# Designing a minibinder against SsrA-binding protein

The chemical problem at this site was how to cover exposed aromatic rings set among charged side chains. Such rings generally suit nonpolar partners, while the charges around them need water or a complementary group. The target was SsrA-binding protein from the Microgenomates group, and the starting design was a helical minibinder of 94 residues.

Target sequence: MNIRNKKAFFDYTILERIEAGVSLTGAEVKSLKAGHAQLDGAFVRIIGSEAYLVNAQIFPFMYARPEGYEPRRTRKLLLHKKELLHLKSKIDGANLTLIPLCWYTKGPLVKLKIGLAQGRKQYEKRELKRRKDQKRELEREFRGKVK

Starting binder: MKEKFFEILEKVAKVVEDNKRLQKLAKKVEELVEEVNASDDLLEIILEEAQQGIQNLLGDEDASFESISKMSEEDAEDLLEFLYERFSELKAEQ

Predicted complex (target, then binder):
């Protein structure tokens, strides 16, 4: 089983990848193993000494939907303390974010790969676009002078 | 610049040659690339995004478009879906 956050692989530079456990119900584990989940729009937040997966959608398993089940409920991540401190130090004072990359199985367990990611290099893309826009404008002016 | 996307799609089509659904998706992307009226600047941005995706999917910072042959079918599907979405967005803006 492998459920990817597809857009994240194209929208971010992924600097580090960390395996995390997730606090899940038995029904959620069954849904994930059946592929009934998605990560689009999900993110990871560190609050105090804990990490949380926010806005990740796990669909209800089987034919019944238990009353009060929230598919996008916030879920606690299970990380080693050293990993949590490392991620927190990297995020503080830097333009880095934590995003979920994929759900997968490791033996009987469901795991989440999370990524320490930098938003796409928009300043480089804007600078490149600015230079090409300038080149096109000069080319238009040159064509106007040459009949 | 469109030529580079056609080269990418050719390589992807080889990776997914036994998957009729993904072959059809690759053809849809090819049609979108042909139909879009986008500047070379915008196409170059999409190429940079595609290269980043390949590097991330393969876990290889040095991966290039030649590395597409190393992709699994699942990776190739993700690349195709990215291109489909990006070129669909460009066409919708025309």
């Amino acid at each position: 089983m492998n459920i990817r956050n597809k857009k994240a692989f194209f929208d971010y530079t992924i600097l580090e990848r960390i395996e995390a456990g997730v606090s899940l119900t038995g029904a959620e584990v069954k849904s994930l193993k059946a592929g009934h989940a998605q990560l689009d729009g999900a993110f990871v937040r560190i609050i105090g000494s804990e990490a949380y997966l926010v806005n990740a959608q796990i669909f209800p398993f089987m034919y019944a939907r238990p009353e009060g089940y929230e598919p996008r409920r916030t879920r606690k991540l299970l990380l080693h303390k050293k990993e949590l401190l490392h991620l927190k130090s990297k995020i503080d004072g830097a333009n880095l974010t934590l995003i979920p990359l994929c759900w997968y199985t490791k033996g009987p367990l469901v795991k989440l790969k999370i990524g320490l990611a930098q938003g796409r290099k928009q300043y480089e893309k804007r600078e490149l676009k600015r230079r090409k826009d300038q080149k096109r404008e000069l080319e238009r002016e040159f064509r106007g002078k040459v009949k | 610049m469109k030529e580079k996307f056609f080269e990418i799609l050719e390589k992807v089509a080889k990776v997914v040659e036994d998957n009729k659904r993904l072959q059809k998706l690759a053809k849809k992307v090819e049609e979108l690339v042909e139909e879009v009226n986008a500047s070379d600047d915008l196409l170059e941005i999409i190429l940079e995004e595609a290269q980043q995706g390949i590097q991330n999917l393969l876990g290889d910072e040095d991966a290039s478009f030649e590395s597409i042959s190393k992709m699994s079918e699942e990776d190739a599907e993700d690349l195709l879906e990215f291109l489909y979405e990006r070129f669909s967005e460009l066409k919708a803006e025309q």

All structures were computed, as was every judgment of whether a swap strengthened, weakened or maintained binding.

At the start, the binder's helix 3 lay against the target's Phe9, Phe10 and the stretch that follows them. Helix 5 also met Phe10 and presented acids to the target's Arg4, Lys6 and Lys7. Each variant was built on the best design so far, called the template, and compared with it.

## The first half of helix 3

S39E/E49W appeared inconsequential for predicted binding. The binder's loop residue Ser39 had no steady contact, and Glu49 only grazed the target's Phe10 and Arg120. Glu39 formed a salt bridge with the target's Lys132, while Trp49 hydrogen-bonded to the Phe10 backbone and rested against Phe10, Tyr12, Thr13, Arg120 and Tyr123. However, the pose shifted, and the binder's Gln52 and Asn56 lost hydrogen bonds to the target's backbone. Gains and losses may have cancelled, and the template stayed.

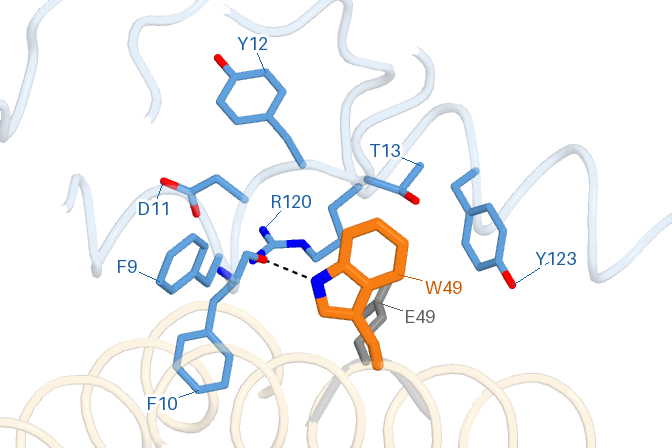
E49W near the target's Phe10, Tyr12, Arg120 and Tyr123, with the old binder laid onto the new pose (old side chain gray, new one orange, target residues blue). Each close-up shows one of several predicted models, with close polar atoms joined by dashes; the text follows the consensus of the predictions, so the two can differ.

Grafting D41E onto the template left its modelled grip about the same. Neither acid made a steady target contact from this position in helix 3, so the extra methylene apparently reached nothing useful. Asp41 remained.

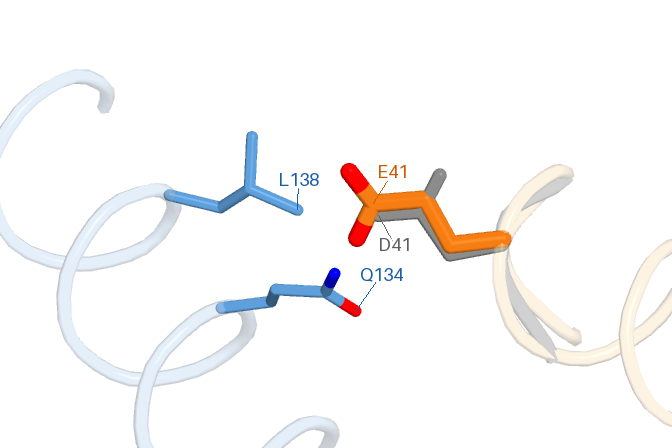
D41E with the target's Gln134 and Leu138, the old binder laid onto the new pose.

## Helices 3 and 5 around Arg4 and the aromatic patch

Following E48I/D75E, predicted binding was severely impaired. The binder's Glu48 had no steady partner, whereas Asp75 in helix 5 formed a salt bridge with the target's Arg4. The variant could not be placed confidently on the target. A longer acid may have fitted Arg4 poorly, or isoleucine may have disturbed helix 3, but the swaps were not separated. Both were discarded.

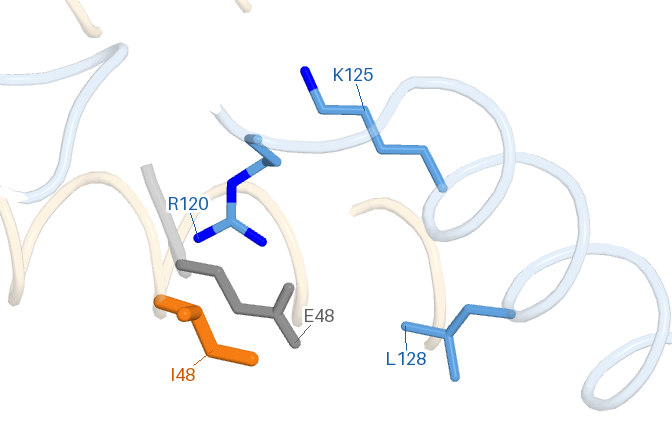
E48I with the target's Arg120, Lys125 and Leu128.

The E74D variant was predicted to bind less strongly than the template and was dropped. The binder's Glu74 had both leaned on the target's Arg4 and paired with its charge. Aspartate preserved the charge, so its shorter reach or weaker helix preference was a plausible cause, although the new pose was too uncertain to tell.

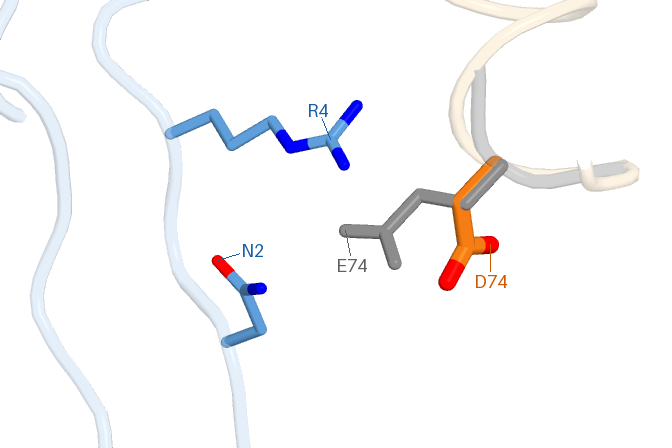
E74D with the target's Asn2 and Arg4, the variant laid onto the earlier design's pose.

F82Q appeared detrimental to computed binding. In helix 5, the binder's Phe82 had packed against the target's Phe10, and with glutamine no reliable pose emerged. A flexible polar amide was probably a poor substitute for a ring covering another ring. The template kept Phe82.

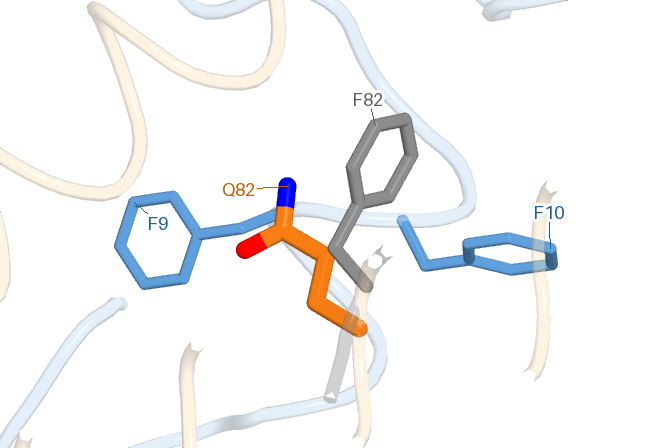
F82Q with the target's Phe9 and Phe10.

Adding E48W/N56R loosened the template's predicted grip. While the binder's Glu48 lacked a steady contact, Asn56 hydrogen-bonded to the backbone of the target's Phe9 and Tyr12, packed against Phe9 and Ile14, and used its own backbone to bond with Arg17. The variant's placement was unresolved. Arginine may have been too long for a site that suited a compact amide, but the tryptophan could also have contributed. Neither was kept.

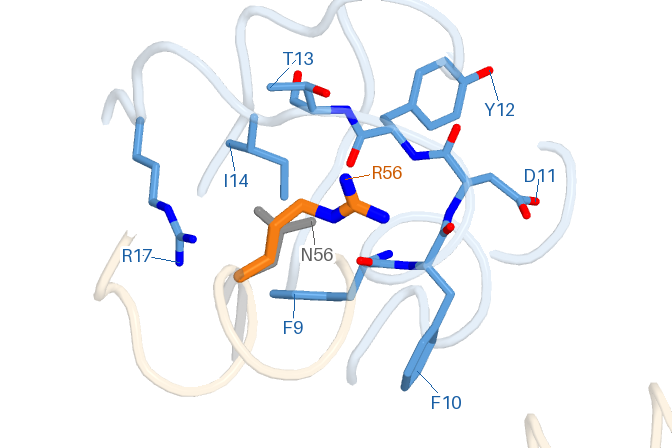
N56R with the target's Phe9, Tyr12, Ile14 and Arg17, the variant laid onto the earlier design's pose.

## Helix 3, the following loop and neighbouring positions

Following Q55R, the modelled complex showed improved binding, and this variant became the template. Neither glutamine nor arginine at binder position 55 held a steady target contact. Elsewhere, the binder's Ile45 settled against the target's Leu128, Gln52 traded backbone hydrogen bonds for packing on the target's Thr13, and Glu48 approached the target's like-charged Glu124. These mixed changes did not clearly explain the gain, which was presumably indirect.

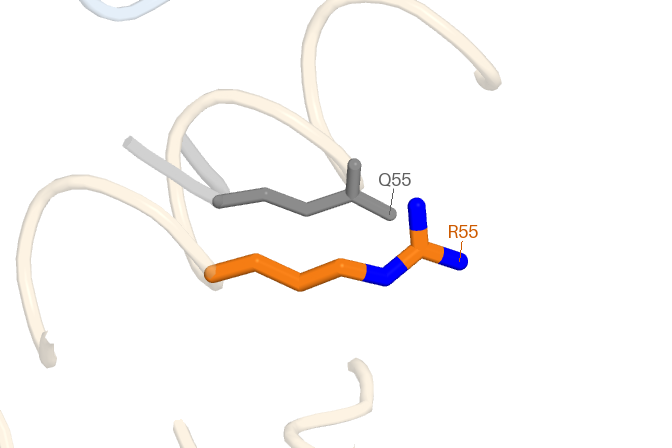
Q55R, with no target residue close enough to be drawn.

The E49S/F82P variant was expected to bind far less strongly than the template and was rejected. The binder's Glu49 now lay against the target's Lys121 and paired with Lys125, though it also sat near the like-charged Asp11. Ser49 merely brushed the target's Thr13. Pro82 still touched the target's Phe10, but the pose shifted and the binder's Asn56 lost its hydrogen bond to the Phe9 backbone. Proline lacks the backbone NH needed within a helix and may have distorted helix 5, though its effect could not be separated from that of serine.

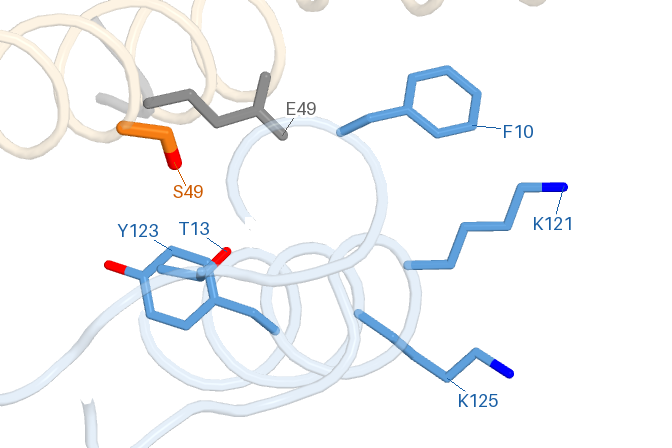
E49S with the target's Thr13, Lys121 and Lys125.

L57M/E74K appeared strongly detrimental to predicted binding. The binder's Leu57 had rested on the target's Phe9, whereas Met57 met Phe10. Glu74 had packed against the target's Arg4, which Lys74 scarcely reached. Putting a positive charge near arginine was a plausible liability, but so was uncovering Phe9. The template kept both original residues.

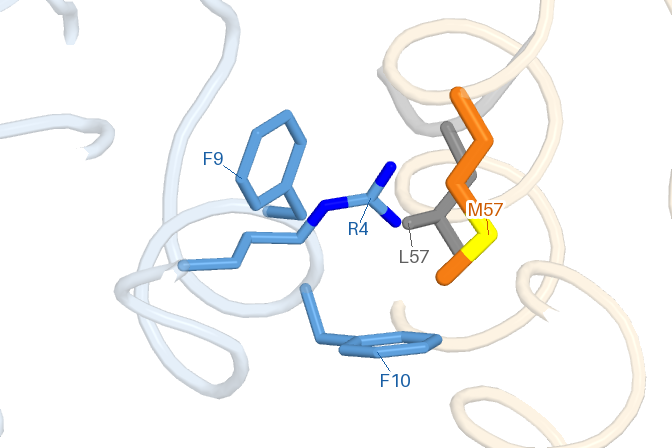
L57M with the target's Arg4, Phe9 and Phe10.

Introducing E61L left the computed grip essentially unchanged. The binder's loop residue Glu61 had no steady partner, and leucine made only glancing contact with the target's Ile14, probably burying too little surface to matter. The binder's Gln52 recovered its hydrogen bonds to the target's backbone without a net benefit, and the swap was not retained.

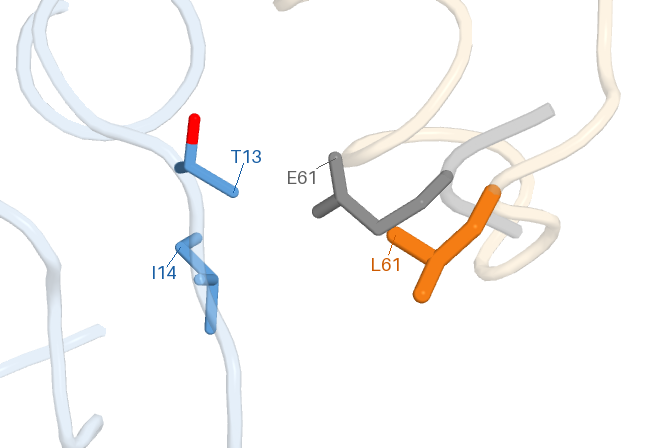
E61L with the target's Thr13 and Ile14.

Following N56F/L57T, predicted binding fell sharply. The binder's Asn56 had bonded to the target's backbone, and both it and Leu57 had covered the target's Phe9. No trustworthy pose was found for the variant. Phenylalanine cannot reproduce an amide's hydrogen bonds, and threonine offers less nonpolar surface than leucine, so either swap could have been responsible. Both were set aside.

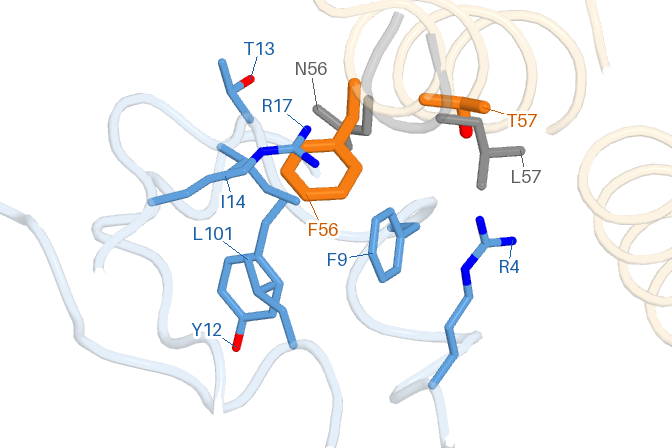
N56F/L57T with the target's Phe9, Tyr12, Ile14 and Arg17, the variant laid onto the earlier design's pose.

## Helix 3 beside the target's helical segment

The E49K variant was predicted to bind far more strongly than the template and replaced it. The binder's Glu49 had paired with the target's Lys125 while sitting close to Asp11. Lys49 instead formed salt bridges with the target's Asp11 and Glu124 and packed along Glu124. The binder's Arg86 also paired with that glutamate, Ile45 reached the target's Arg131, and Glu48 no longer crowded Glu124. Charge reversal seemed to turn repulsion into attraction, something neither the tryptophan nor the serine tried here could offer.

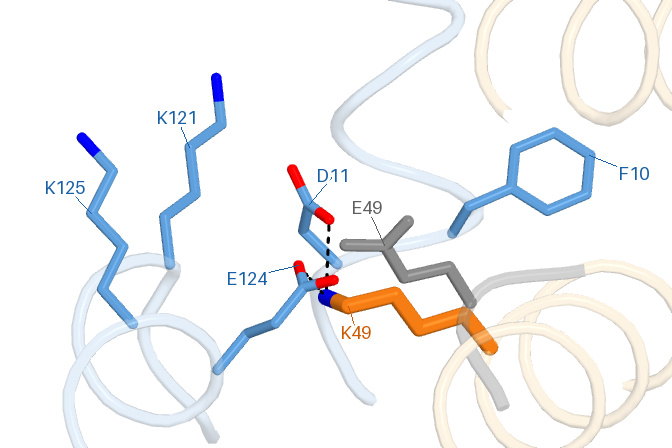
E49K with the target's Asp11, Lys121, Glu124 and Lys125.

L42R appeared to make little difference to modelled binding. The binder's Leu42 had only skimmed the target's Leu128, and arginine found no steady partner. The binder's Ile45 lost packing against the target's Glu124 and Arg131 without an evident cost, suggesting some tolerance at this edge. Leu42 stayed.

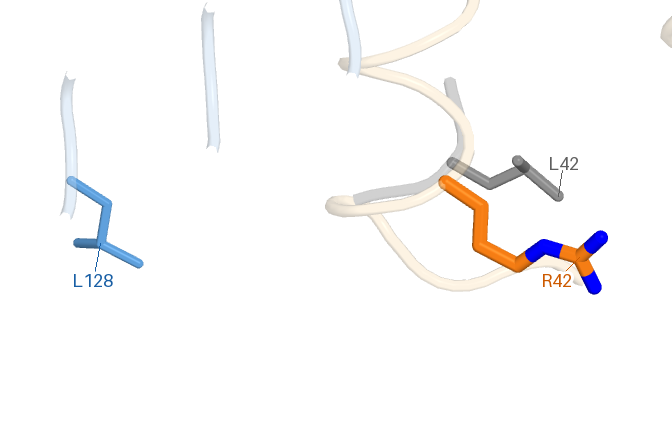
L42R with the target's Leu128.

## The flanks at Arg17 and Arg4

Grafting G59E/D78M onto the template improved its predicted grip, and both swaps were carried forward. In the binder's loop, Gly59 had hardly met the target's Arg17, whereas Glu59 lay along it and formed a salt bridge. In helix 5, Asp78 had paired with the target's Arg4 and Lys6. Met78 gave up those bridges but packed against Arg4, Lys6 and Phe9. Arginine and lysine have nonpolar stems that methionine can cover, so both swaps were chemically plausible contributors.

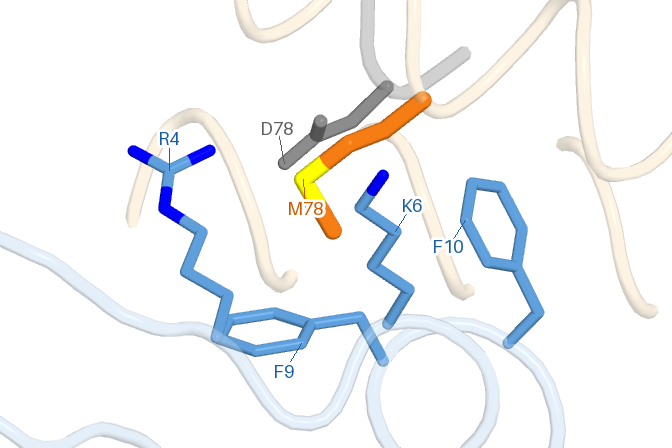
D78M with the target's Arg4, Lys6, Phe9 and Phe10.

Following E59F, the complex showed impaired predicted binding, so Glu59 was retained. Phenylalanine still packed against the target's Arg17 but could not form the salt bridge. The binder's Glu93 also lost its bridge to the target's Lys125. The comparison suggested that charge mattered at position 59 beyond simple contact.

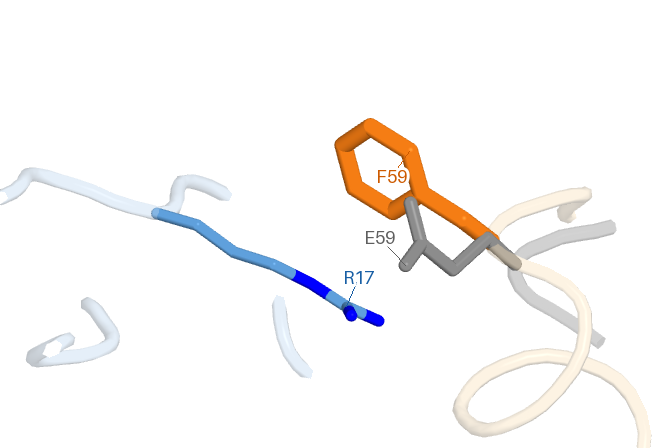
E59F with the target's Arg17.

## What the site asks of a binder

The best design carried E49K/Q55R/G59E/D78M. It was predicted to bind far better than the starting design, with a confidently modelled interface.

Final binder: MKEKFFEILEKVAKVVEDNKRLQKLAKKVEELVEEVNASDDLLEIILEKAQQGIRNLLEDEDASFESISKMSEEDAEMLLEFLYERFSELKAEQ

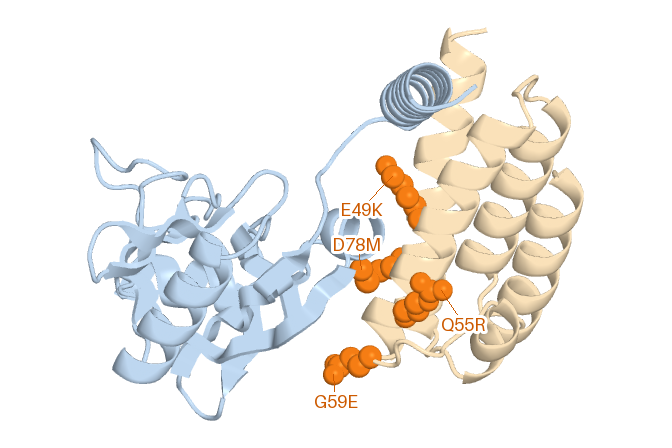
The whole final complex, with the target pale blue, the binder pale orange and side chains that differ from the start shown as orange spheres.

The predictions favored a nonpolar centre surrounded by matched charges. The binder's Leu57 and Met78 covered the target's Phe9, while Leu79 and an aromatic Phe82 covered Phe10. A compact amide at binder position 56 bonded to the target's backbone, supported by Gln52 at the target's Thr13. The binder's Leu42 and Ile45 added packing around the target's Leu128.

Among the charges, the clearest preference was for lysine at binder position 49, between the target's Asp11 and Glu124. An acid at position 59 suited the target's Arg17, and the binder's Asp75, Glu81 and Glu85 matched the target's Arg4, Lys6 and Lys7, respectively. Glutamate was preferred to aspartate at binder position 74, and arginine to glutamine at 55, although neither held a steady contact in the final model.

The predictions argued against shortening the binder's Glu74, making position 82 polar, or trading the acid at 59 for a ring. More tentatively, because the evidence came from paired swaps, they disfavored bulky residues at 56, replacing Leu57, lysine at 74 and proline within helix 5.